Substitutions in an antibody Fv directed at a bacterial N-acetyltransferase domain-containing protein

The starting design is an antibody Fv modelled against a bacterial N-acetyltransferase domain-containing protein. All structures and binding effects are computed rather than measured, and may be mistaken.

Target sequence: MIREIRVEDAASFLQLSKQLDEETKFMLYETGERKTTVEQQEKMVHRFIENEYATIFVAVKEERIVGFILVDGNNIQRKRHVAGIVIGILQEYSGRGIGTSLFKEVEKWARLHDVWRLELTVMAHNTRAQALL

Starting design: VH: QVQLQQSRAELARPGASVKMSCKASGYGSTTKRMQWVKQRPGQALEWIGYIKMGYGTEKNNQKFKDKATLTADKSSSTAYMQLSSLTSDDSAVYYCARAIDGRIYWGQGTTLTVSS VL: DIVLTQSPAILSVTPGDSVSLSCRASQSVSSILHWYQQRSHESPRLLITYASTRASGIPSRFSGNGSGTDFTLNINSVETEDFGMYFCQQKYSEPYTFGGGTKLEIK

Modelled complex:
């Protein structure tokens, strides 16, 4: 199941983030370095949701978040048609079409928001992803 | 400094519609939503919904989905709320508000009186 | 919908008293709970964000605490300008909701 993130997802999203810290070099934190509490994660998600130029879709399996795609749009008028993306999927769930499903939801969002170009970005260069993850 | 200027008080009859406005001016990033809130005399504030000023998309409290329609004109930084099928229960002060970086700015309120 | 119950409904005090206002949520709102002051015939004014962070320009006599379902606004040494209505608001889950308010009045 693919849907937009909610504040109620914060605990599950934090667990996903911690697991991705172990599995990939794309995250900012090494294994065990992430110190975010669930309460802090809830505040971060809430602040992110209130940003009208960004969104996160999550993939849910058995009431657990197993993947995400973050869309970081631009409030600069010249770049409003371009959005950066960051994607993370648990290795256990890779190769099952989850990435394609997440990307399909981003395409729908992009059409609704007149975004014509999607660019893969790294965590080190994505300020909104860093604020959340 | 952000300022929110709301349109003047309205007097309407039952069954009519009214459209009120909230114009944002002053310094600040305007990537934030414009909130709308209802307050009847002696009653709590009620969240009506918000409009995403940049994209023009709204989210309404389910209680208000058939009552309030939220729109925006981003070129003039003005949000609009239309209330339809008015009844005396719609008599209230209506506020717009905008949250920016841990601060919130409120309009002065628009009083709507619905009377026969 | 998350219901916020404020108590007491009315609190009568003398300037200089210290008071605590309660806001109780019907389910957890984490720390995504805000406090507002509204004086007669004025728009609401933000006092506290995220349960405990004072908004810009708010005197240090105002403080907040709590998480989950139980929240408190404290006013140390009430001043004459502090009389009016106080509301809590949750933004944890839509629809966002407000408490019924506490009226702080002079004894």
């Amino acid at each position: 199941m693919i849907r937009e993130i909610r504040v109620e997802d914060a605990a599950s999203f934090l667990q996903l983030s911690k697991q991705l810290d172990e599995e990939t070099k794309f995250m900012l934190y090494e294994t065990g370095e992430r110190k975010t509490t669930v309460e802090q994660q809830e505040k971060m998600v809430h602040r992110f949701i209130e940003n009208e130029y960004a969104t996160i879709f999550v993939a849910v399996k058995e009431e657990r978040i197993v993947g995400f795609i973050l869309v970081d749009g631009n409030n600069i008028q010249r770049k409003r048609h371009v959005a950066g993306i960051v994607i993370g999927i648990l290795q256990e769930y890779s190769g099952r079409g989850i990435g394609t499903s997440l990307f399909k939801e981003v395409e729908k969002w992009a059409r609704l928001h007149d975004v014509w170009r999607l660019e893969l970005t790294v965590m080190a260069h994505n300020t909104r992803a860093q604020a959340l993850l | 400094q952000v300022q929110l200027q709301q349109s003047r008080a309205e007097l309407a009859r039952p069954g009519a519609s009214v459209k009120m406005s909230c114009k944002a001016s002053g310094y600040g990033s305007t990537t934030k939503r414009m909130q709308w809130v209802k307050q009847r005399p002696g009653q709590a504030l009620e969240w009506i919904g918000y409009i995403k000023m940049g994209y023009g998309t709204e989210k309404n409290n389910q209680k208000f989905k058939d009552k309030a329609t939220l729109t925006a004109d981003k070129s003039s930084s003005t949000a609009y709320m239309q209330l339809s099928s008015l009844t005396s229960d719609d008599s209230a002060v209506y506020y717009c508000a905008r949250a920016i970086d841990g601060r919130i700015y409120w309009g002065q309120g628009t009083t709507l009186t619905v009377s026969s | 919908d998350i219901v916020l119950t404020q108590s007491p409904a009315i609190l009568s005090v003398t300037p200089g008293d210290s008071v605590s206002l309660s806001c109780r949520a019907s389910q957890s709102v984490s720390s995504i709970l805000h406090w507002y002051q509204q004086r007669s015939h004025e728009s609401p004014r933000l006092l506290i964000t995220y349960a405990s962070t004072r908004a810009s320009g708010i005197p240090s006599r105002f403080s907040g605490n709590g998480s989950g379902t139980d929240f408190t606004l404290n006013i140390n040494s009430v001043e004459t300008e502090d009389f009016g209505m106080y509301f809590c608001q949750q933004k944890y889950s839509e629809p966002y909701t407000f408490g019924g308010g506490t009226k702080l009045e002079i004894k």

Numbering is sequential along each chain, and binder residues are marked heavy or light. The light chain lies along a target helix, where light Tyr50 packs against Lys43 and Arg47 and hydrogen-bonds to His46, light Ser30 bonds to Glu42, and light Lys91 pairs with Glu50. Heavy Arg33 bonds to the backbone of target Ile49, while the second heavy-chain loop meets target Glu52 and rests heavy Tyr55 on target Tyr53 and His113. This design is the baseline until a variant improves on it.

1. Grafting heavy Arg33 to Glu, heavy Met53 to Leu and light Ser30 to His onto the baseline greatly loosens its predicted grip. No reliable pose emerges. Heavy Arg33 lies against target Glu50, so an acid there may be repelled, although that substitution is not isolated.

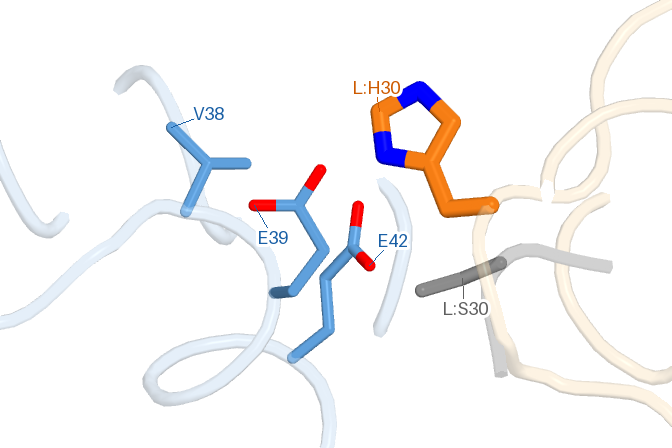
Light Ser30 to His beside target Val38, Glu39 and Glu42, with the old side chain gray, the new one orange and target residues blue. Throughout, dashed lines are the polar contacts of just the one model drawn; the text follows the consensus of the predictions, so the two can differ.

2. For heavy Tyr55 to Phe with light Tyr50 to Ile, Lys91 to Arg and Ser93 to Asp, the model gives impaired binding. The pose shifts, placing heavy Phe55 against target Lys108, Trp109 and Leu112. Light positions 50 and 91 lose their hydrogen bonds to target His46, and light Asp93 replaces a bond to target Glu8 with a probably unfavorable meeting of like charges.

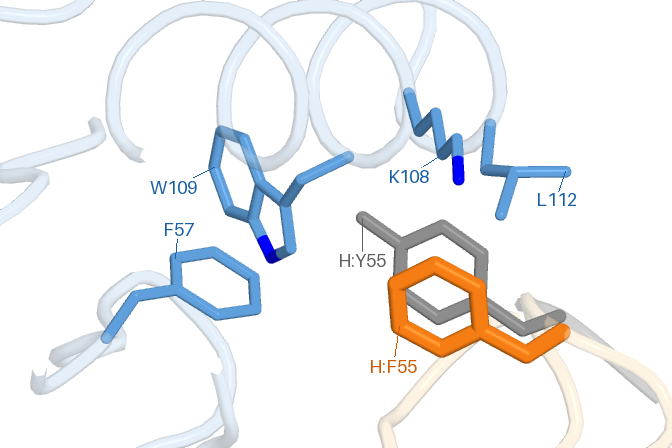
Heavy Tyr55 to Phe near target Phe57, Lys108, Trp109 and Leu112, with the old binder laid onto the new pose.

3. Carrying heavy Tyr55 to His with light Ser30 to Thr and Tyr50 to Phe, the binder forms a far weaker predicted interaction than the baseline. Light Phe50 lacks a hydroxyl to offer target His46, but without a dependable pose the cause remains uncertain.

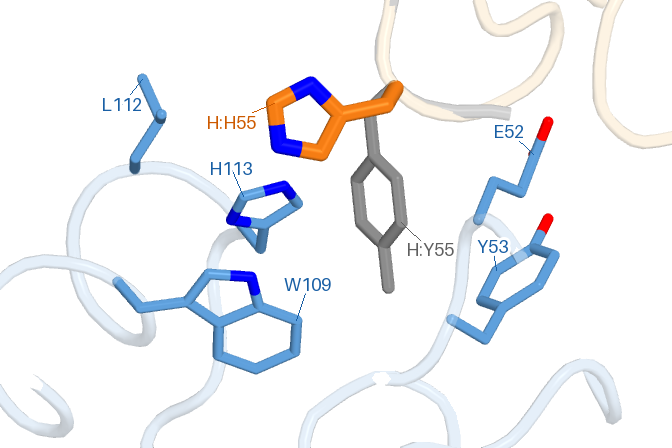
Heavy Tyr55 to His, laid onto the earlier pose, near target Glu52, Tyr53, Trp109, Leu112 and His113.

4. Heavy Lys32 to Arg, heavy Tyr55 to Ile and light Tyr50 to His are expected to weaken binding. Both tyrosines supply packing in the baseline, whereas heavy Lys32 only grazes target Glu50 and Glu52. The variant cannot be placed reliably, so its contacts are unknown.

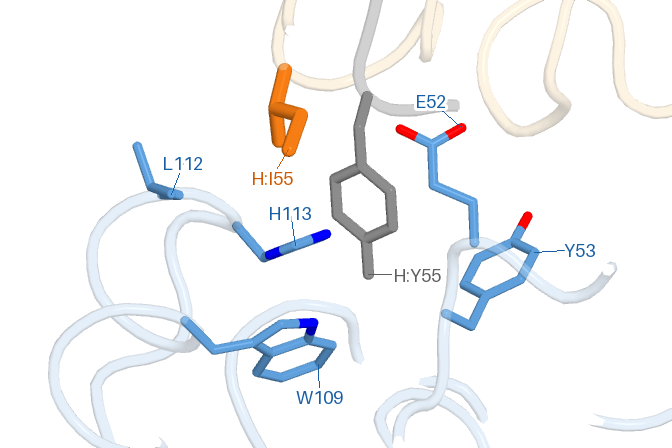
Heavy Tyr55 to Ile near target Glu52, Tyr53, Trp109, Leu112 and His113.

5. Introducing heavy Thr30 to Arg, heavy Lys52 to Tyr and light Ala55 to Ile improves the modelled grip. In a shifted pose, heavy position 30 gains a salt bridge to target Asp114, and heavy position 52 trades packing on target Glu52 for a hydrogen bond to Glu4. Heavy Lys32 now pairs with target Glu4 and bonds to the backbone of Ile49 and Ala54, while light Ile55 makes no lasting contact. Better pairing with the target's acids plausibly helps, and all three substitutions enter the baseline.

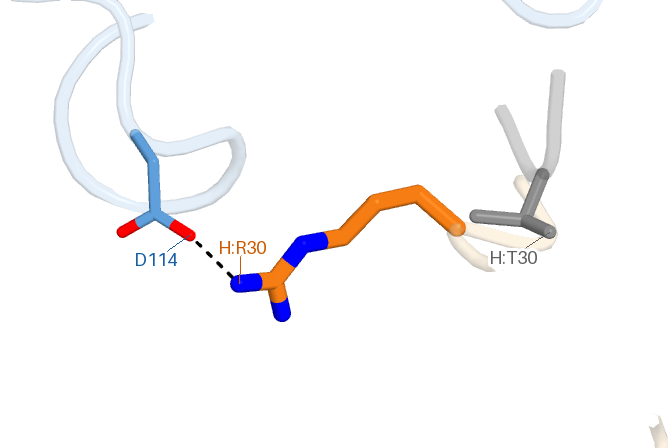
Heavy Thr30 to Arg near target Asp114, with the old binder laid onto the new pose.

6. For heavy Arg33 to Gly and Arg98 to Met with light Ser30 to Ile and Lys91 to Ala, the prediction is severely impaired binding. No trustworthy pose remains. Heavy Arg98 and light Lys91 form baseline salt bridges to target Glu52 and Glu50 respectively, so lost positive charge is a likely cause.

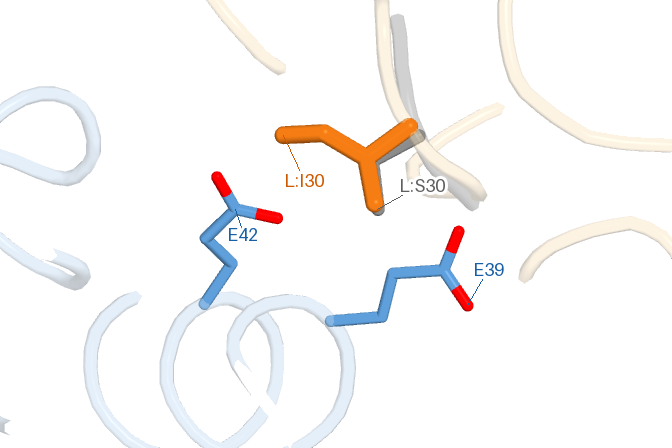
Light Ser30 to Ile near target Glu39 and Glu42.

7. With heavy Arg30 to Pro, Gly54 to Pro, Ala99 to Ser and Ile100 to Val, the computed interaction is weaker than the baseline's. The salt bridge to target Asp114 disappears, and heavy Val100 scarcely reaches target Glu52. Heavy Pro54 gains packing on target Leu112 and His113, and heavy Ser99 bonds to target Glu50, apparently without compensating.

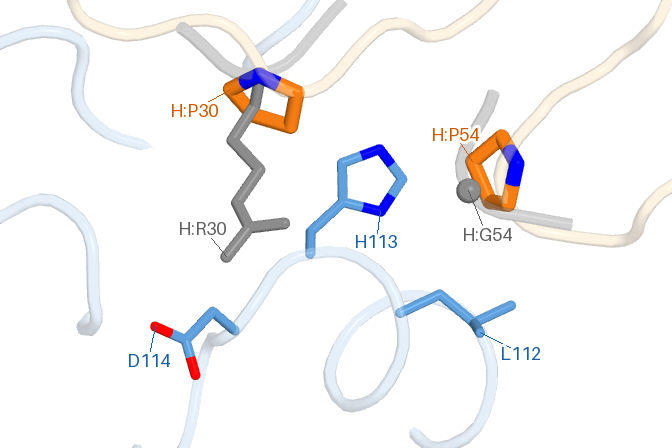
Heavy Arg30 to Pro and Gly54 to Pro near target Leu112, His113 and Asp114.

8. Heavy Thr31 to Val with light Ser30 to Gly and Tyr92 to Arg is expected to leave binding about unchanged. Light Arg92 turns a hydrogen bond with target Glu42 into a salt bridge, perhaps offsetting the bonds lost from light Ser30 to that residue and from light Ser93 to target Glu8. The baseline stands.

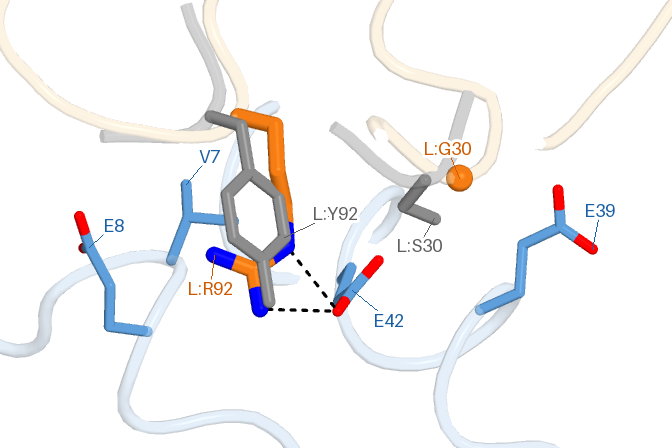
Light Tyr92 to Arg and Ser30 to Gly near target Val7, Glu8, Glu39 and Glu42.

9. Grafting heavy Thr31 to Val, heavy Gly54 to Tyr and light Ser31 to Thr onto the baseline tightens its predicted grip. Heavy Tyr54 packs against target Leu112 and His113, where glycine offered almost nothing. The other two positions remain marginal, so this packing is a plausible but unproven explanation. All three substitutions are carried forward.

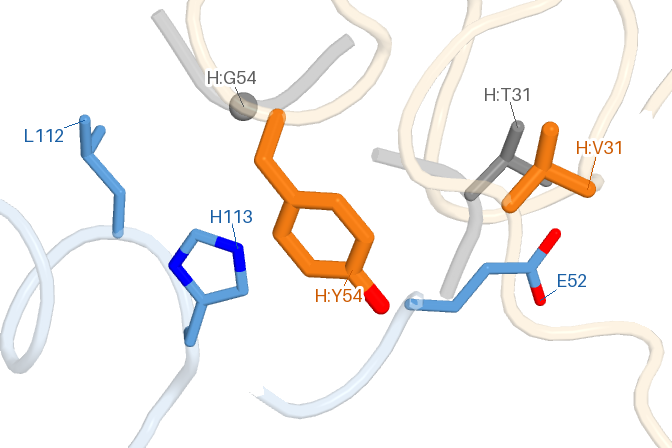
Heavy Gly54 to Tyr and Thr31 to Val near target Glu52, Leu112 and His113.

10. Modelling heavy Val31 to Ile with light Ser30 to Met and Tyr50 to Leu gives impaired binding. Light Leu50 preserves the helix packing but loses the hydrogen bond to target His46, and light positions 30 and 92 no longer bond to target Glu42. Nonpolar contact seems a poor exchange on this polar helix.

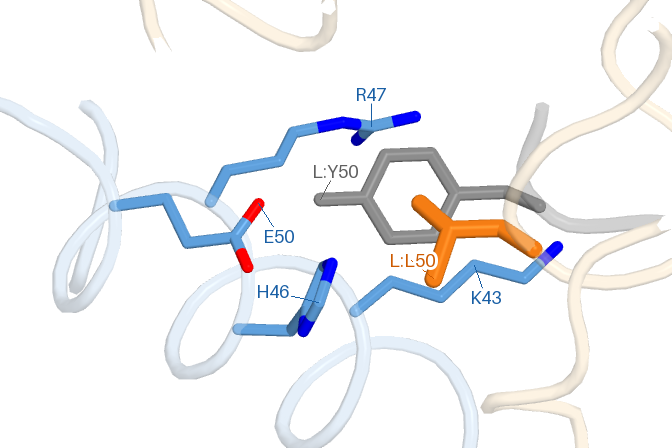
Light Tyr50 to Leu near target Lys43, His46, Arg47 and Glu50.

11. Carrying heavy Lys32 to Leu with light Ile32 to Leu and Tyr50 to Ser, the binder is predicted to interact far more weakly than the baseline. Heavy Leu32 cannot reproduce the lysine's salt bridge to target Glu4 or its bonds to the backbone of target Ile49, Asn51 and Ala54. Light Ser50 also gives up the helix packing, so both chains probably contribute to the loss.

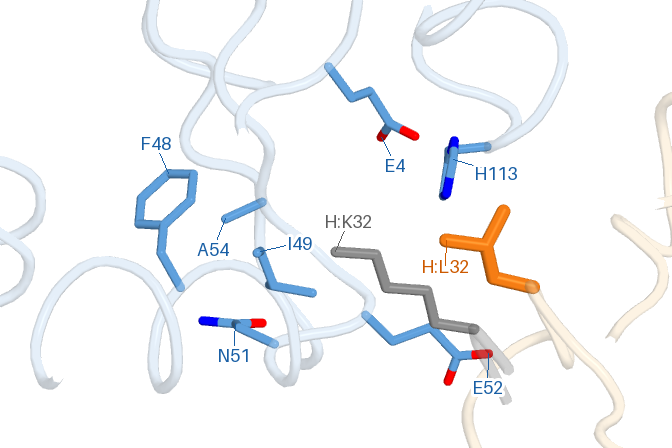
Heavy Lys32 to Leu near target Glu4, Phe48, Ile49, Asn51, Glu52, Ala54 and His113.

12. Heavy Gly28 to Asn, Ser29 to Thr, Tyr54 to Ala and Ile100 to Leu are expected to strengthen binding. Two glancing contacts become firm: heavy Asn28 packs against and hydrogen-bonds to target Tyr53, and heavy Leu100 settles on target Glu52. Heavy Ala54 gives up target Leu112 but retains His113, suggesting that a ring is unnecessary there. Heavy Thr29 has no steady contact. All four join the baseline.

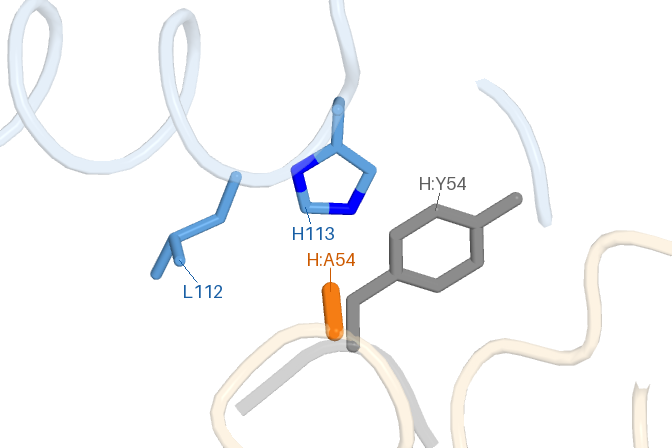
Heavy Tyr54 to Ala near target Leu112 and His113.

13. Adding heavy Tyr52 to Phe with light Ser30 to Thr and Tyr50 to Gly loosens the modelled grip. Light Thr30 keeps the bond to target Glu42, but heavy Phe52 loses the one to target Glu4. Light Gly50 abandons the tyrosine's packing and its bonds to target His46 and the Arg47 backbone, plausibly the larger cost.

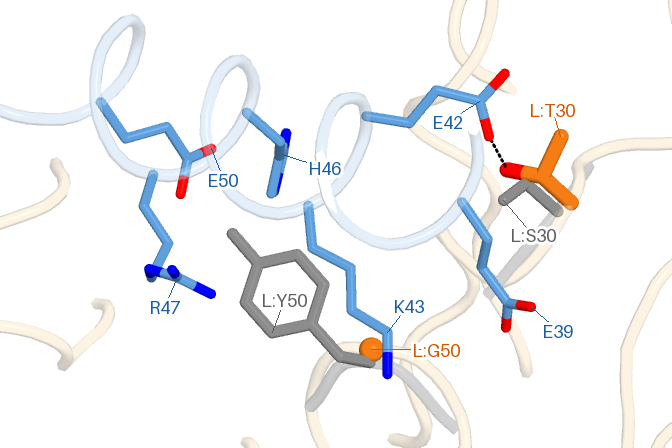
Light Tyr50 to Gly and Ser30 to Thr near target Glu39, Glu42, Lys43, His46, Arg47 and Glu50.

14. For heavy Tyr27 to Val and Tyr55 to Ile with light Ile32 to Met and Thr53 to Ile, the model indicates impaired binding. Light Met32 keeps the same partners, whereas heavy Ile55 retains target Leu112 but loses Lys108. Packing on target Tyr53 and Glu52 also thins, and light Tyr92 loses its bond to target Glu42, suggesting a cumulative penalty.

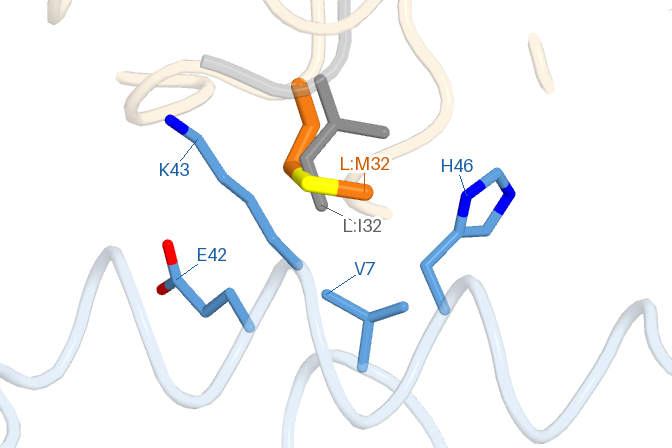
Light Ile32 to Met near target Val7, Glu42, Lys43 and His46.

15. With heavy Tyr27 to Ser, heavy Tyr52 to Ser and light Thr31 to Ile, the predicted interaction roughly matches that of the baseline, which is retained. Heavy Ser52 loses contact with target Glu4, but heavy Lys32 regains a salt bridge to it, and light Ile31 extends its packing from target Glu39 to Lys43. These changes may cancel.

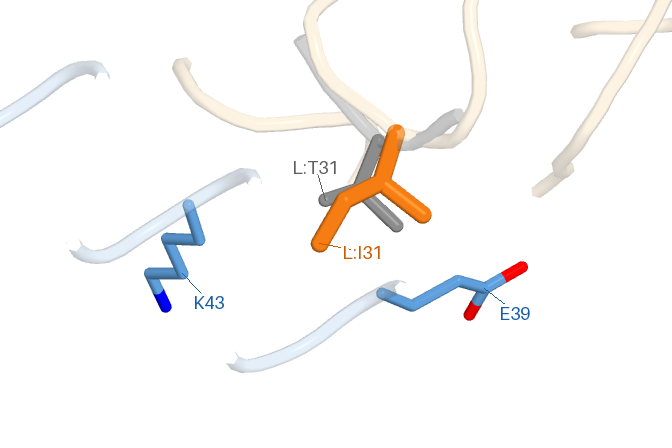
Light Thr31 to Ile near target Glu39 and Lys43.

The best design is variant 12, which includes the changes retained from variants 5 and 9. Its interface is modelled with confidence, and its predicted binding is far better than that of the starting design.

Final design: VH: QVQLQQSRAELARPGASVKMSCKASGYNTRVKRMQWVKQRPGQALEWIGYIYMAYGTEKNNQKFKDKATLTADKSSSTAYMQLSSLTSDDSAVYYCARALDGRIYWGQGTTLTVSS VL: DIVLTQSPAILSVTPGDSVSLSCRASQSVSTILHWYQQRSHESPRLLITYASTRISGIPSRFSGNGSGTDFTLNINSVETEDFGMYFCQQKYSEPYTFGGGTKLEIK

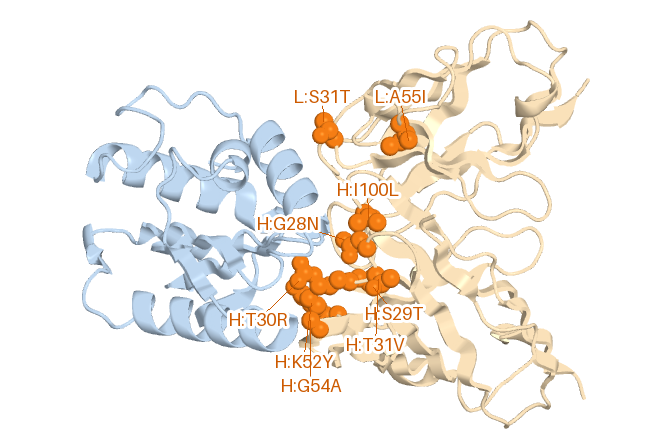
The final complex, with the target pale blue, the binder pale orange and side chains that differ from the start as orange spheres.

The predictions favor positive side chains facing the target's acids: heavy Arg33 at Glu4, heavy Arg98 at Glu52 and light Lys91 at Glu50, with heavy Lys32 donating hydrogen bonds to the backbone of target Ile49, Asn51 and Ala54. On the helix around target His46, they favor residues that both pack and hydrogen-bond, notably light Tyr50 and Tyr92, although Arg is tolerated at the latter. Heavy Asn28 at target Tyr53, heavy Leu100 at target Glu52, and heavy Arg30, Ala54 and Tyr55 around target Lys108, Leu112 and His113 extend the contact.

They disfavor removing those positive charges, placing an acid beside a target glutamate, or replacing light Tyr50 or heavy Tyr55. Every variant that does so fares worse, though always with several substitutions made together. Light Ser30 and heavy Tyr52 appear more negotiable, since each can shrink with little predicted cost when another residue engages the same target glutamate.